# Side-chain replacements in a minibinder against pyrroline-5-carboxylate reductase

The target is pyrroline-5-carboxylate reductase from Actinomycetes.

Target sequence: MNITIVGAGNMARGIATRALVGGHDVTITAKDPDKAVQLADELSEQDHGGQVAAGDESALDRADIVVLAVPFAAAEQLAASYGPRLGGKVLIDISNPVDGTLDALVVNPGTSAAERIAAAAGEQVRVVKAFNTTFATTLVSGHVGGTALDVFLAGDDEATRKEVADLVASGELNPVDVGALKHARELEGFQLLHMALQIREGGHNWASTIKSVAP

Starting binder: STPEEQEQQEKKDAVQAALELLANGPERKMRSTAKYWMKQKDDMPNVDELVQLVKDIAEEHGVDLEEYDIEFN

A model of the two together, with the target as the first chain:
Amino acid sequence: MNITIVGAGNMARGIATRALVGGHDVTITAKDPDKAVQLADELSEQDHGGQVAAGDESALDRADIVVLAVPFAAAEQLAASYGPRLGGKVLIDISNPVDGTLDALVVNPGTSAAERIAAAAGEQVRVVKAFNTTFATTLVSGHVGGTALDVFLAGDDEATRKEVADLVASGELNPVDVGALKHARELEGFQLLHMALQIREGGHNWASTIKSVAP
Amino acid sequence: STPEEQEQQEKKDAVQAALELLANGPERKMRSTAKYWMKQKDDMPNVDELVQLVKDIAEEHGVDLEEYDIEFN
């Protein structure tokens, strides 16, 4: 598949690494083209099996999946801007709408960042919440304590959730389908707690992950 | 550059100064939170949101940014 990642930060690196492990072709695009080139060059040196390059916004037109690997406010603005050209495509929201203290969400309890991004993108765009409960450093390796990361998936279209689950699984991660997009509310809230655990005394220093453990 | 661009740059500079102050503060929670936002700030399009984030951290931890000559216009 052709995967376009918008952003060149640590989450973009982690998600791109997993997509390349899965043998997918990745294009990195960012508001700073030099950062996109630097990340693409770094990733191409790692020999994961897929191909990676930096690109501009024309990459959106050939993408099967677009990932908004940017903070929530940026993701909402980009969803509105990109929406008209993303009809029929999958758009992944990875954002967490946290406040400055990492102790509350900045969206109302009756909605989510994912639902606002879907509204901004338009009805023709197939939005999926994914990767928001993972920390970037854990995505590079794909595991914590020898156990593959869980990636929780929420979206309104079942076929789209399966397409994203296949992407996640191809990257040697464990996809967990949680159903409709409204469940991004719970995923964002749970990740808020997970982030709060990192910044307290005795915290996990951004190296923990959330898993569903079953018999 | 325009006066509006100069104002935006001044806010960005004040945000950077505030984050540096908080990242070197006495509390681990304050330092960790400030360092988190230092990594995120370049991907945020709206500097006024960054100003509010910094004010939230400072208020939570009892830091008076004006005592360090950090002000937002």

All structures and binding effects here are computed rather than measured, so they may be mistaken.

## S to Q at position 32 and T to L at position 33

With both replacements in helix 2, the mutant is predicted to bind far better than the starting design. Binder Q32 keeps serine's contact with target I199, and its longer amide side chain reaches target W206 for a hydrogen bond. L33 lies against target T101 and L102, as threonine does, and adds I199.

Elsewhere, binder R28 gains a hydrogen bond to the target's Q198 backbone, while binder W37 loses target L102. This mutant alone cannot tell us which replacement helps. Both go forward in the current lead.

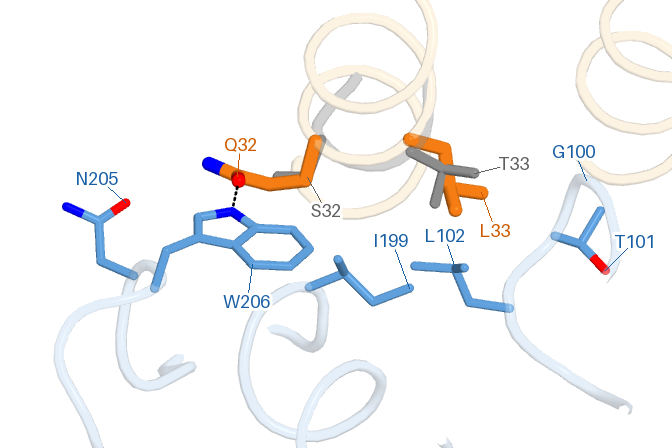
T to L at position 33 and S to Q at position 32, with old side chains gray, new ones orange and target residues, including T101, L102, I199 and W206, blue. The close-ups each come from a single predicted structure, whose polar contacts are dashed; only those that persist from model to model count as bonds in the text.

## R to Y at position 28

Tyrosine at this helix 2 position makes a poorer predicted binder than the current lead. Arginine hydrogen-bonds to the backbone of target Q198 and R200, whereas the ring only rests against I199, R200 and E201. A guanidinium group is well suited to exposed backbone carbonyls, so the lost bonds probably matter here. R28 stays.

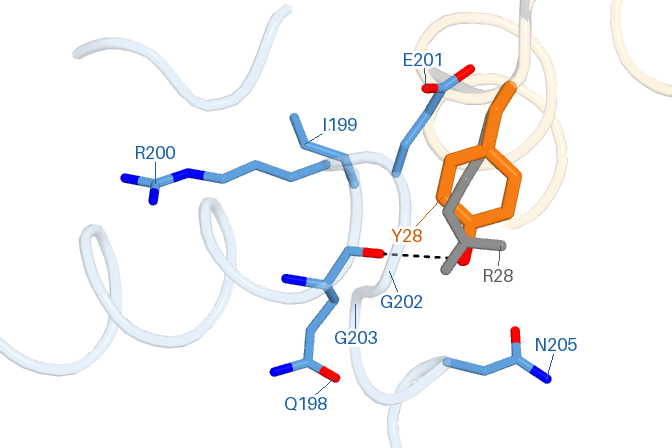
R to Y at position 28, beside target Q198 through G203 and N205.

## K to D at position 39

The modelled interface improves with this charge reversal in helix 2. Both side chains only graze target N10, so their own contacts do not explain why. The gains lie elsewhere: binder R28 hydrogen-bonds to target N205, and binder Y36 and Q40 meet target V98 and P71, respectively. The helix may be seated a little differently. D39 joins the current lead.

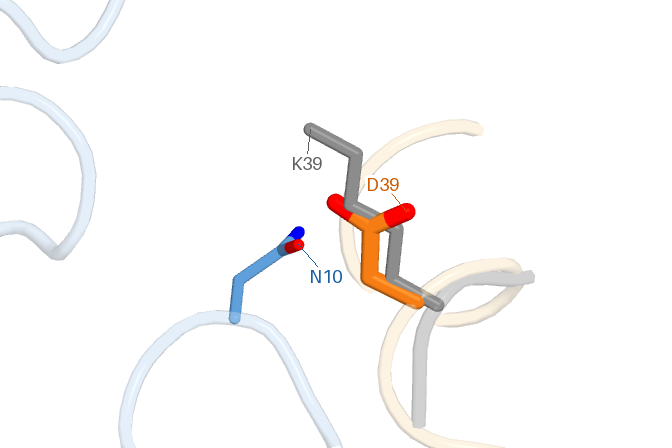
K to D at position 39, with target N10.

## I to M at position 57

This helix 3 mutant is inferior by the score, and I57 is retained. Isoleucine sits against target G100, a loop residue with no side chain to cover its backbone. Methionine hardly reaches it, and binder E60 loses target T101, although the binder's M44 backbone gains a hydrogen bond to target K31. The stiffer, branched isoleucine may simply fit this surface more closely.

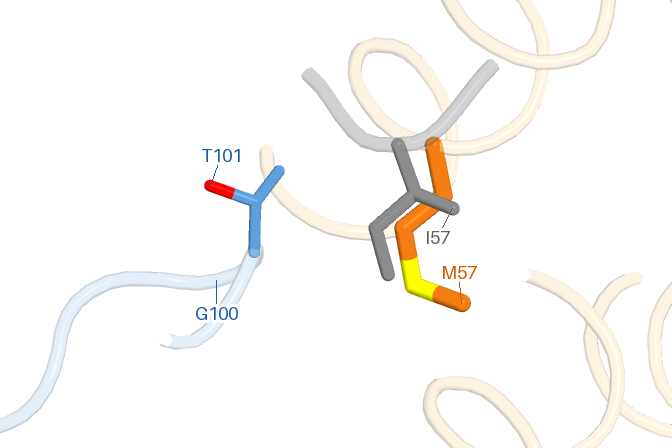
I to M at position 57, with target G100 and T101.

## M to V at position 44 and E to I at position 60

The double mutant is predicted to bind about as well as the current lead, and neither replacement is kept. In the binder's loop, valine takes over methionine's contact with target P71. In helix 3, isoleucine leans on target T101 just as glutamate does. Both sites look somewhat tolerant, although opposing effects could be cancelling.

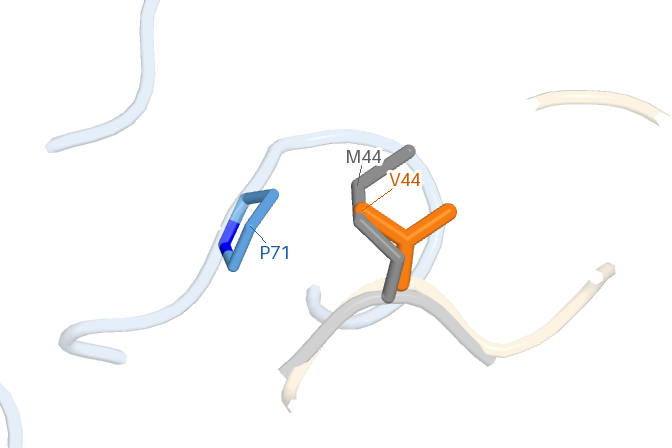
M to V at position 44, with target P71.

## D to N at position 39 and P to D at position 45

The modelled interface deteriorates with this pair, which is dropped. Binder N39, like aspartate, only brushes target N10. The larger change is in the binder's loop, where P45 nestles against A73, A74 and Q77 of a target helix. Aspartate gives these up for a salt bridge to target K31, and binder Q40 loses target P71. The ion pair may be a poor trade for proline's fit and rigidity, but removing the charge at 39 could also contribute.

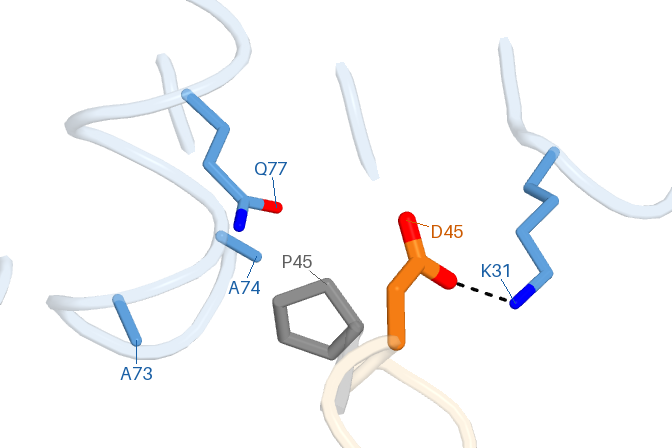
P to D at position 45, with target K31, A73, A74 and Q77.

## K to G at position 29

Glycine here in helix 2 gives a far poorer predicted binder, so K29 stays. Lysine lies against target I199, presumably using its hydrocarbon stem. The mutant cannot be placed reliably on the target, leaving no new contacts to read. Glycine both removes the side chain and tends to loosen helices, and either could be responsible.

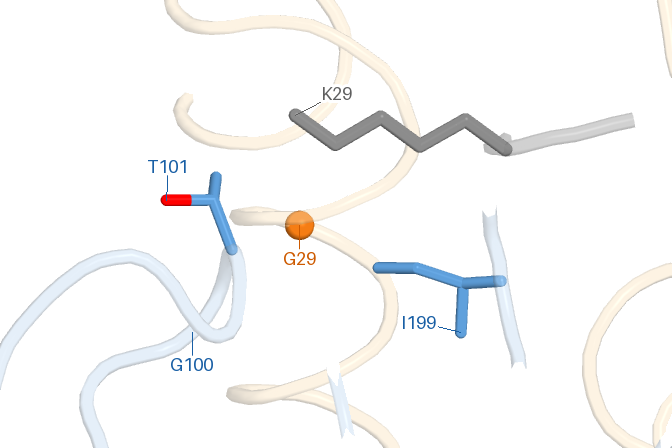
K to G at position 29, overlaid on the current lead's pose, with target G100, T101 and I199.

## M to Y at position 44 and L to Q at position 53

Together these replacements are predicted to bind worse, and neither goes forward. Binder Y44 still touches target P71. In helix 3, Q53 preserves leucine's contact with target G100 and even adds a hydrogen bond to its backbone. The contacts therefore do not account for the loss. Partly burying an amide or accommodating a bulky ring might carry a cost.

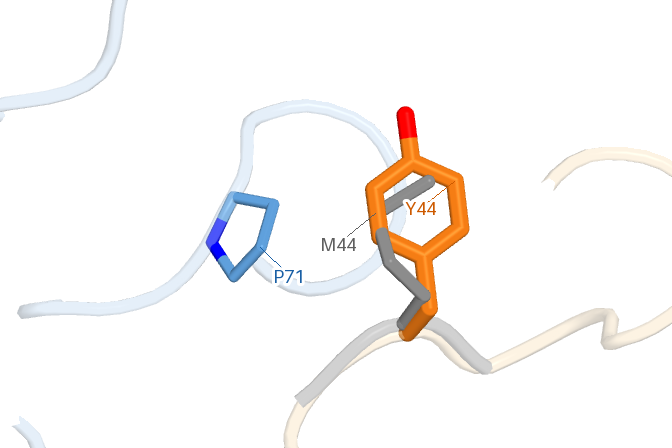
M to Y at position 44, with target P71.

## I to S at position 57

The serine mutant is far inferior to the current lead by the score and is set aside. Isoleucine's contact with target G100 disappears, with nothing lasting in its place. Binder W37, Q40 and P45 also lose target V98, P71 and A74, respectively, while binder R28 and Q32 gain hydrogen bonds to target G203 and N205. Such scattered changes suggest that I57 helps position the whole binder.

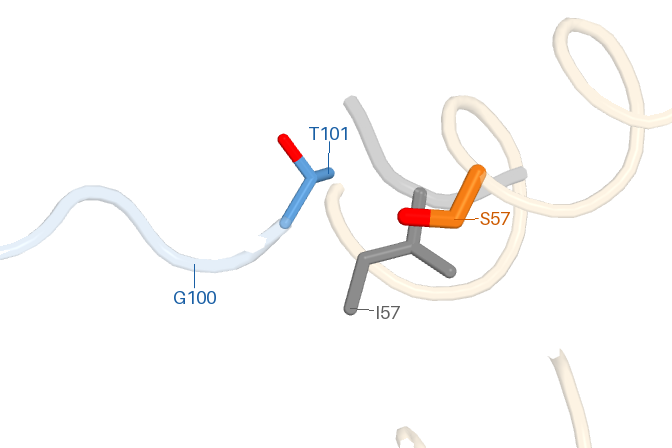
I to S at position 57, with target G100 and T101.

## I to Y at position 57

With tyrosine, the modelled interface deteriorates sharply, and isoleucine again stays. The ring makes no stable contact with target G100 or any other target residue. Binder Y36 and W37 lose target V98, and binder Q40 loses target P71, even as R28 finds more backbone hydrogen bonds. Since flexible, small and bulky substitutes all fall short, isoleucine's particular shape seems to matter.

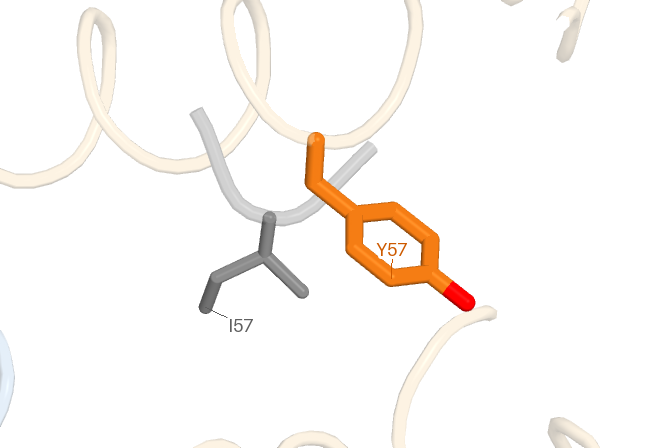
I to Y at position 57, with the earlier binder overlaid on the new pose and no target residue near enough to draw.

## Q to Y at position 32

This mutant is predicted to bind far worse, so Q32 is kept. Tyrosine spreads across target Q198, I199, N205 and W206, exchanging glutamine's hydrogen bond to W206 for one to N205. Binder L33 loses target I199, and binder Y36 loses target W206. New polar contacts, including a salt bridge from binder K29 to target D103, do not compensate. The ring probably gains its contacts at its neighbours' expense.

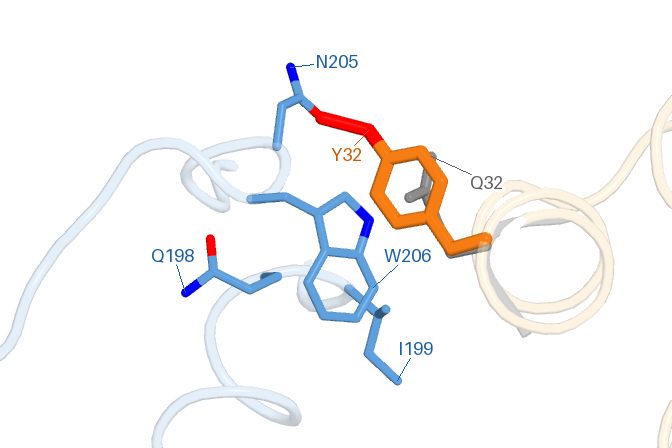
Q to Y at position 32, among target Q198, I199, N205 and W206.

## L to H at position 33 and W to T at position 37

These two helix 2 replacements yield a far poorer predicted binder and are discarded. In the current lead, L33 touches target T101, L102 and I199, while W37 covers target V98 and G100 and hydrogen-bonds to the G100 backbone. The mutant has no trustworthy bound arrangement. Losing the indole, which provides both a broad surface and a donor, is a plausible cause, but histidine's effect cannot be separated from it.

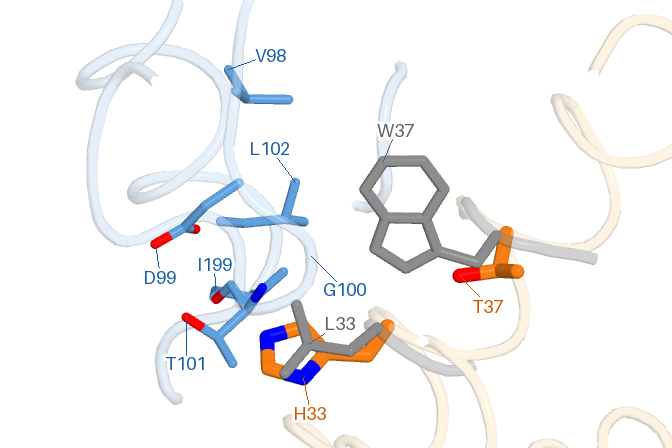
L to H at position 33 and W to T at position 37, with target V98 through L102 and I199.

## R to Y at position 28 and D to E at position 43

The mutant is roughly level with the current lead by the score and is not adopted. Y28 again trades arginine's hydrogen bonds for contact with target I199, R200 and E201. At the end of helix 2, E43 keeps target P71 but loses V70. Binder Q32 switches its hydrogen bond from target W206 to N205. Given the earlier cost of Y28 alone, either E43 compensates or the background, now carrying D39, is more forgiving.

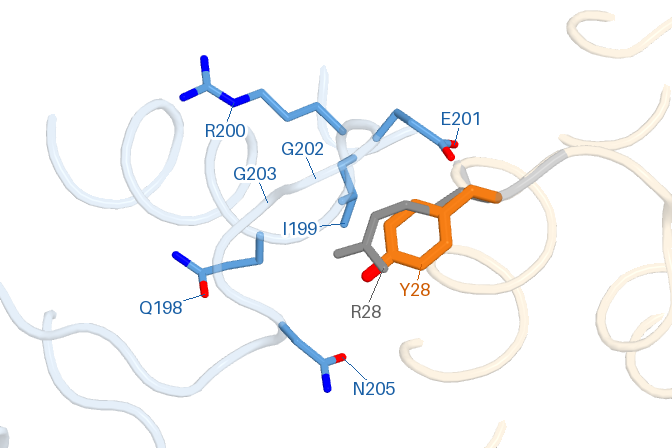
R to Y at position 28, with target Q198 through G203 and N205.

## D to E at position 39

Predicted binding is essentially unchanged by this replacement, and D39 remains. Glutamate's extra methylene lets it hydrogen-bond to target N10, which aspartate only skims. The bond brings no evident benefit, perhaps because water competes for it or because the longer side chain must give up mobility.

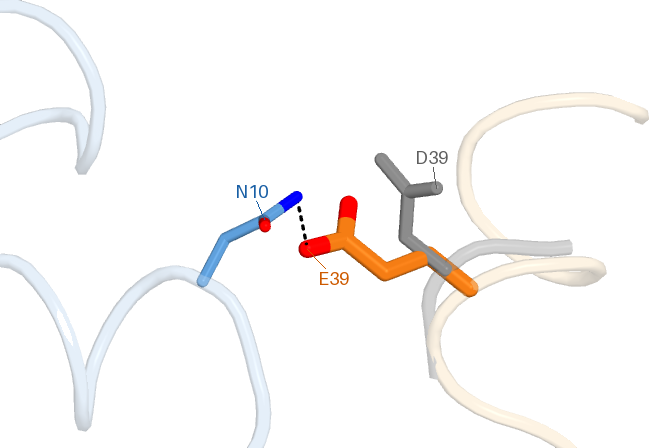
D to E at position 39, with target N10.

## R to M at position 28 and E to I at position 60

This combination is predicted to bind worse and is left behind. Methionine touches target R200 but has none of arginine's hydrogen bonds to Q198, R200 and N205, although binder Q32 picks up N205. I60 maintains the contact with target T101. Since I60 also appears in a neutral pair, M28 is the likelier cause, though it is not tested alone.

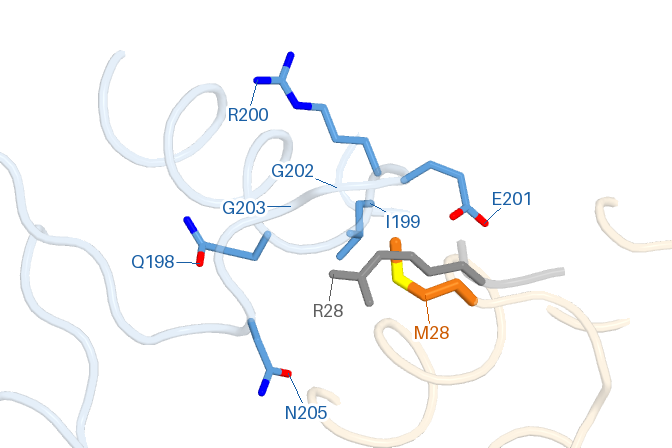
R to M at position 28, with target Q198 through G203 and N205.

## K to T at position 29

The threonine mutant is far inferior by the score, and lysine is retained. As with glycine, the model finds no dependable placement, so we cannot see what becomes of the contact with target I199. Both substitutes are shorter than lysine and less comfortable in a helix, so reach and helix stability remain possible explanations, as does the lost charge.

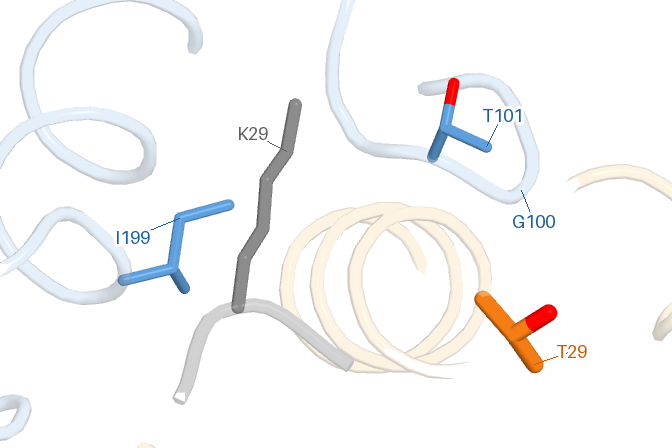
K to T at position 29, overlaid on the current lead's pose, with target G100, T101 and I199.

## L to T at position 33

Restoring the starting threonine gives a better predicted binder, which becomes the current lead. T33 keeps target T101 and L102 but gives up leucine's contact with I199. Binder R28 now settles against target I199 and R200, and binder K29 forms a salt bridge with target D103. The smaller side chain may leave its neighbours more room. This also suggests that Q32 drives the first mutant's gain, though the backgrounds differ at position 39.

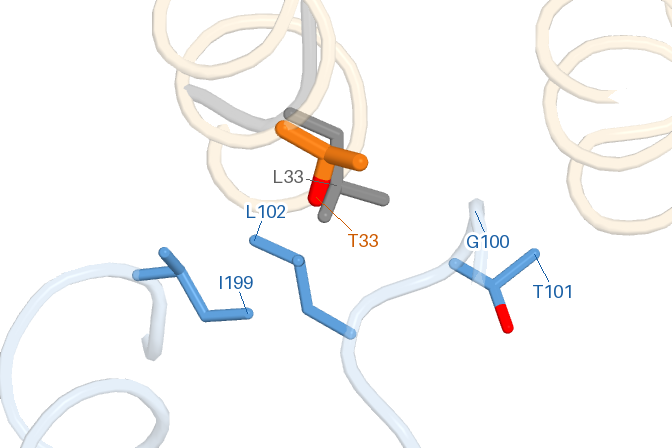
L to T at position 33, with target G100, T101, L102 and I199.

## S to Q at position 32 and K to D at position 39 together

The best design of the series differs from the start by just these two replacements. It is predicted to bind far better, and its interface is modelled with confidence.

Final binder: STPEEQEQQEKKDAVQAALELLANGPERKMRQTAKYWMDQKDDMPNVDELVQLVKDIAEEHGVDLEEYDIEFN

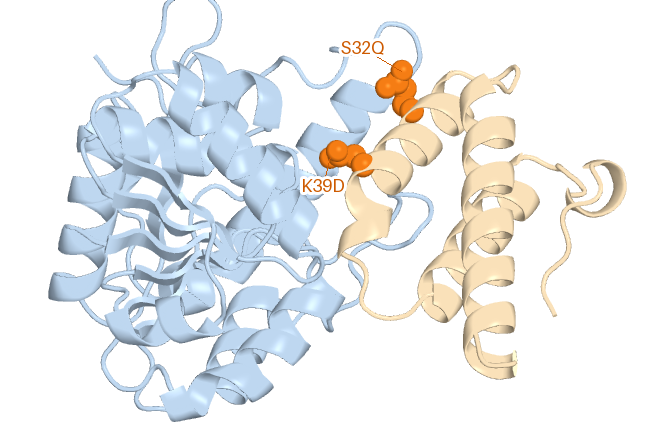
The final complex, with the target pale blue, the binder pale orange and the side chains that differ from the start as orange spheres.

The predictions favor an interface carried by binder helix 2. At one end, they prefer R28 to donate hydrogen bonds to the backbone around target R200, the long K29 against target I199, and Q32 to reach target W206. In the middle, a compact T33 and the aromatic Y36 and W37 cover the target loop from V98 to L102, although neither aromatic is tested alone. Either acidic residue suits position 39. Beyond that helix, the models favor keeping I57, even though it makes no steady target contact in the final complex, and more tentatively P45 and L53.

They argue against short, helix-weakening residues at 29, a bulky ring at 32, and changing the shape of the side chain at 57. They also give little reason to pursue an extra hydrogen bond or salt bridge if it disturbs the packing around it.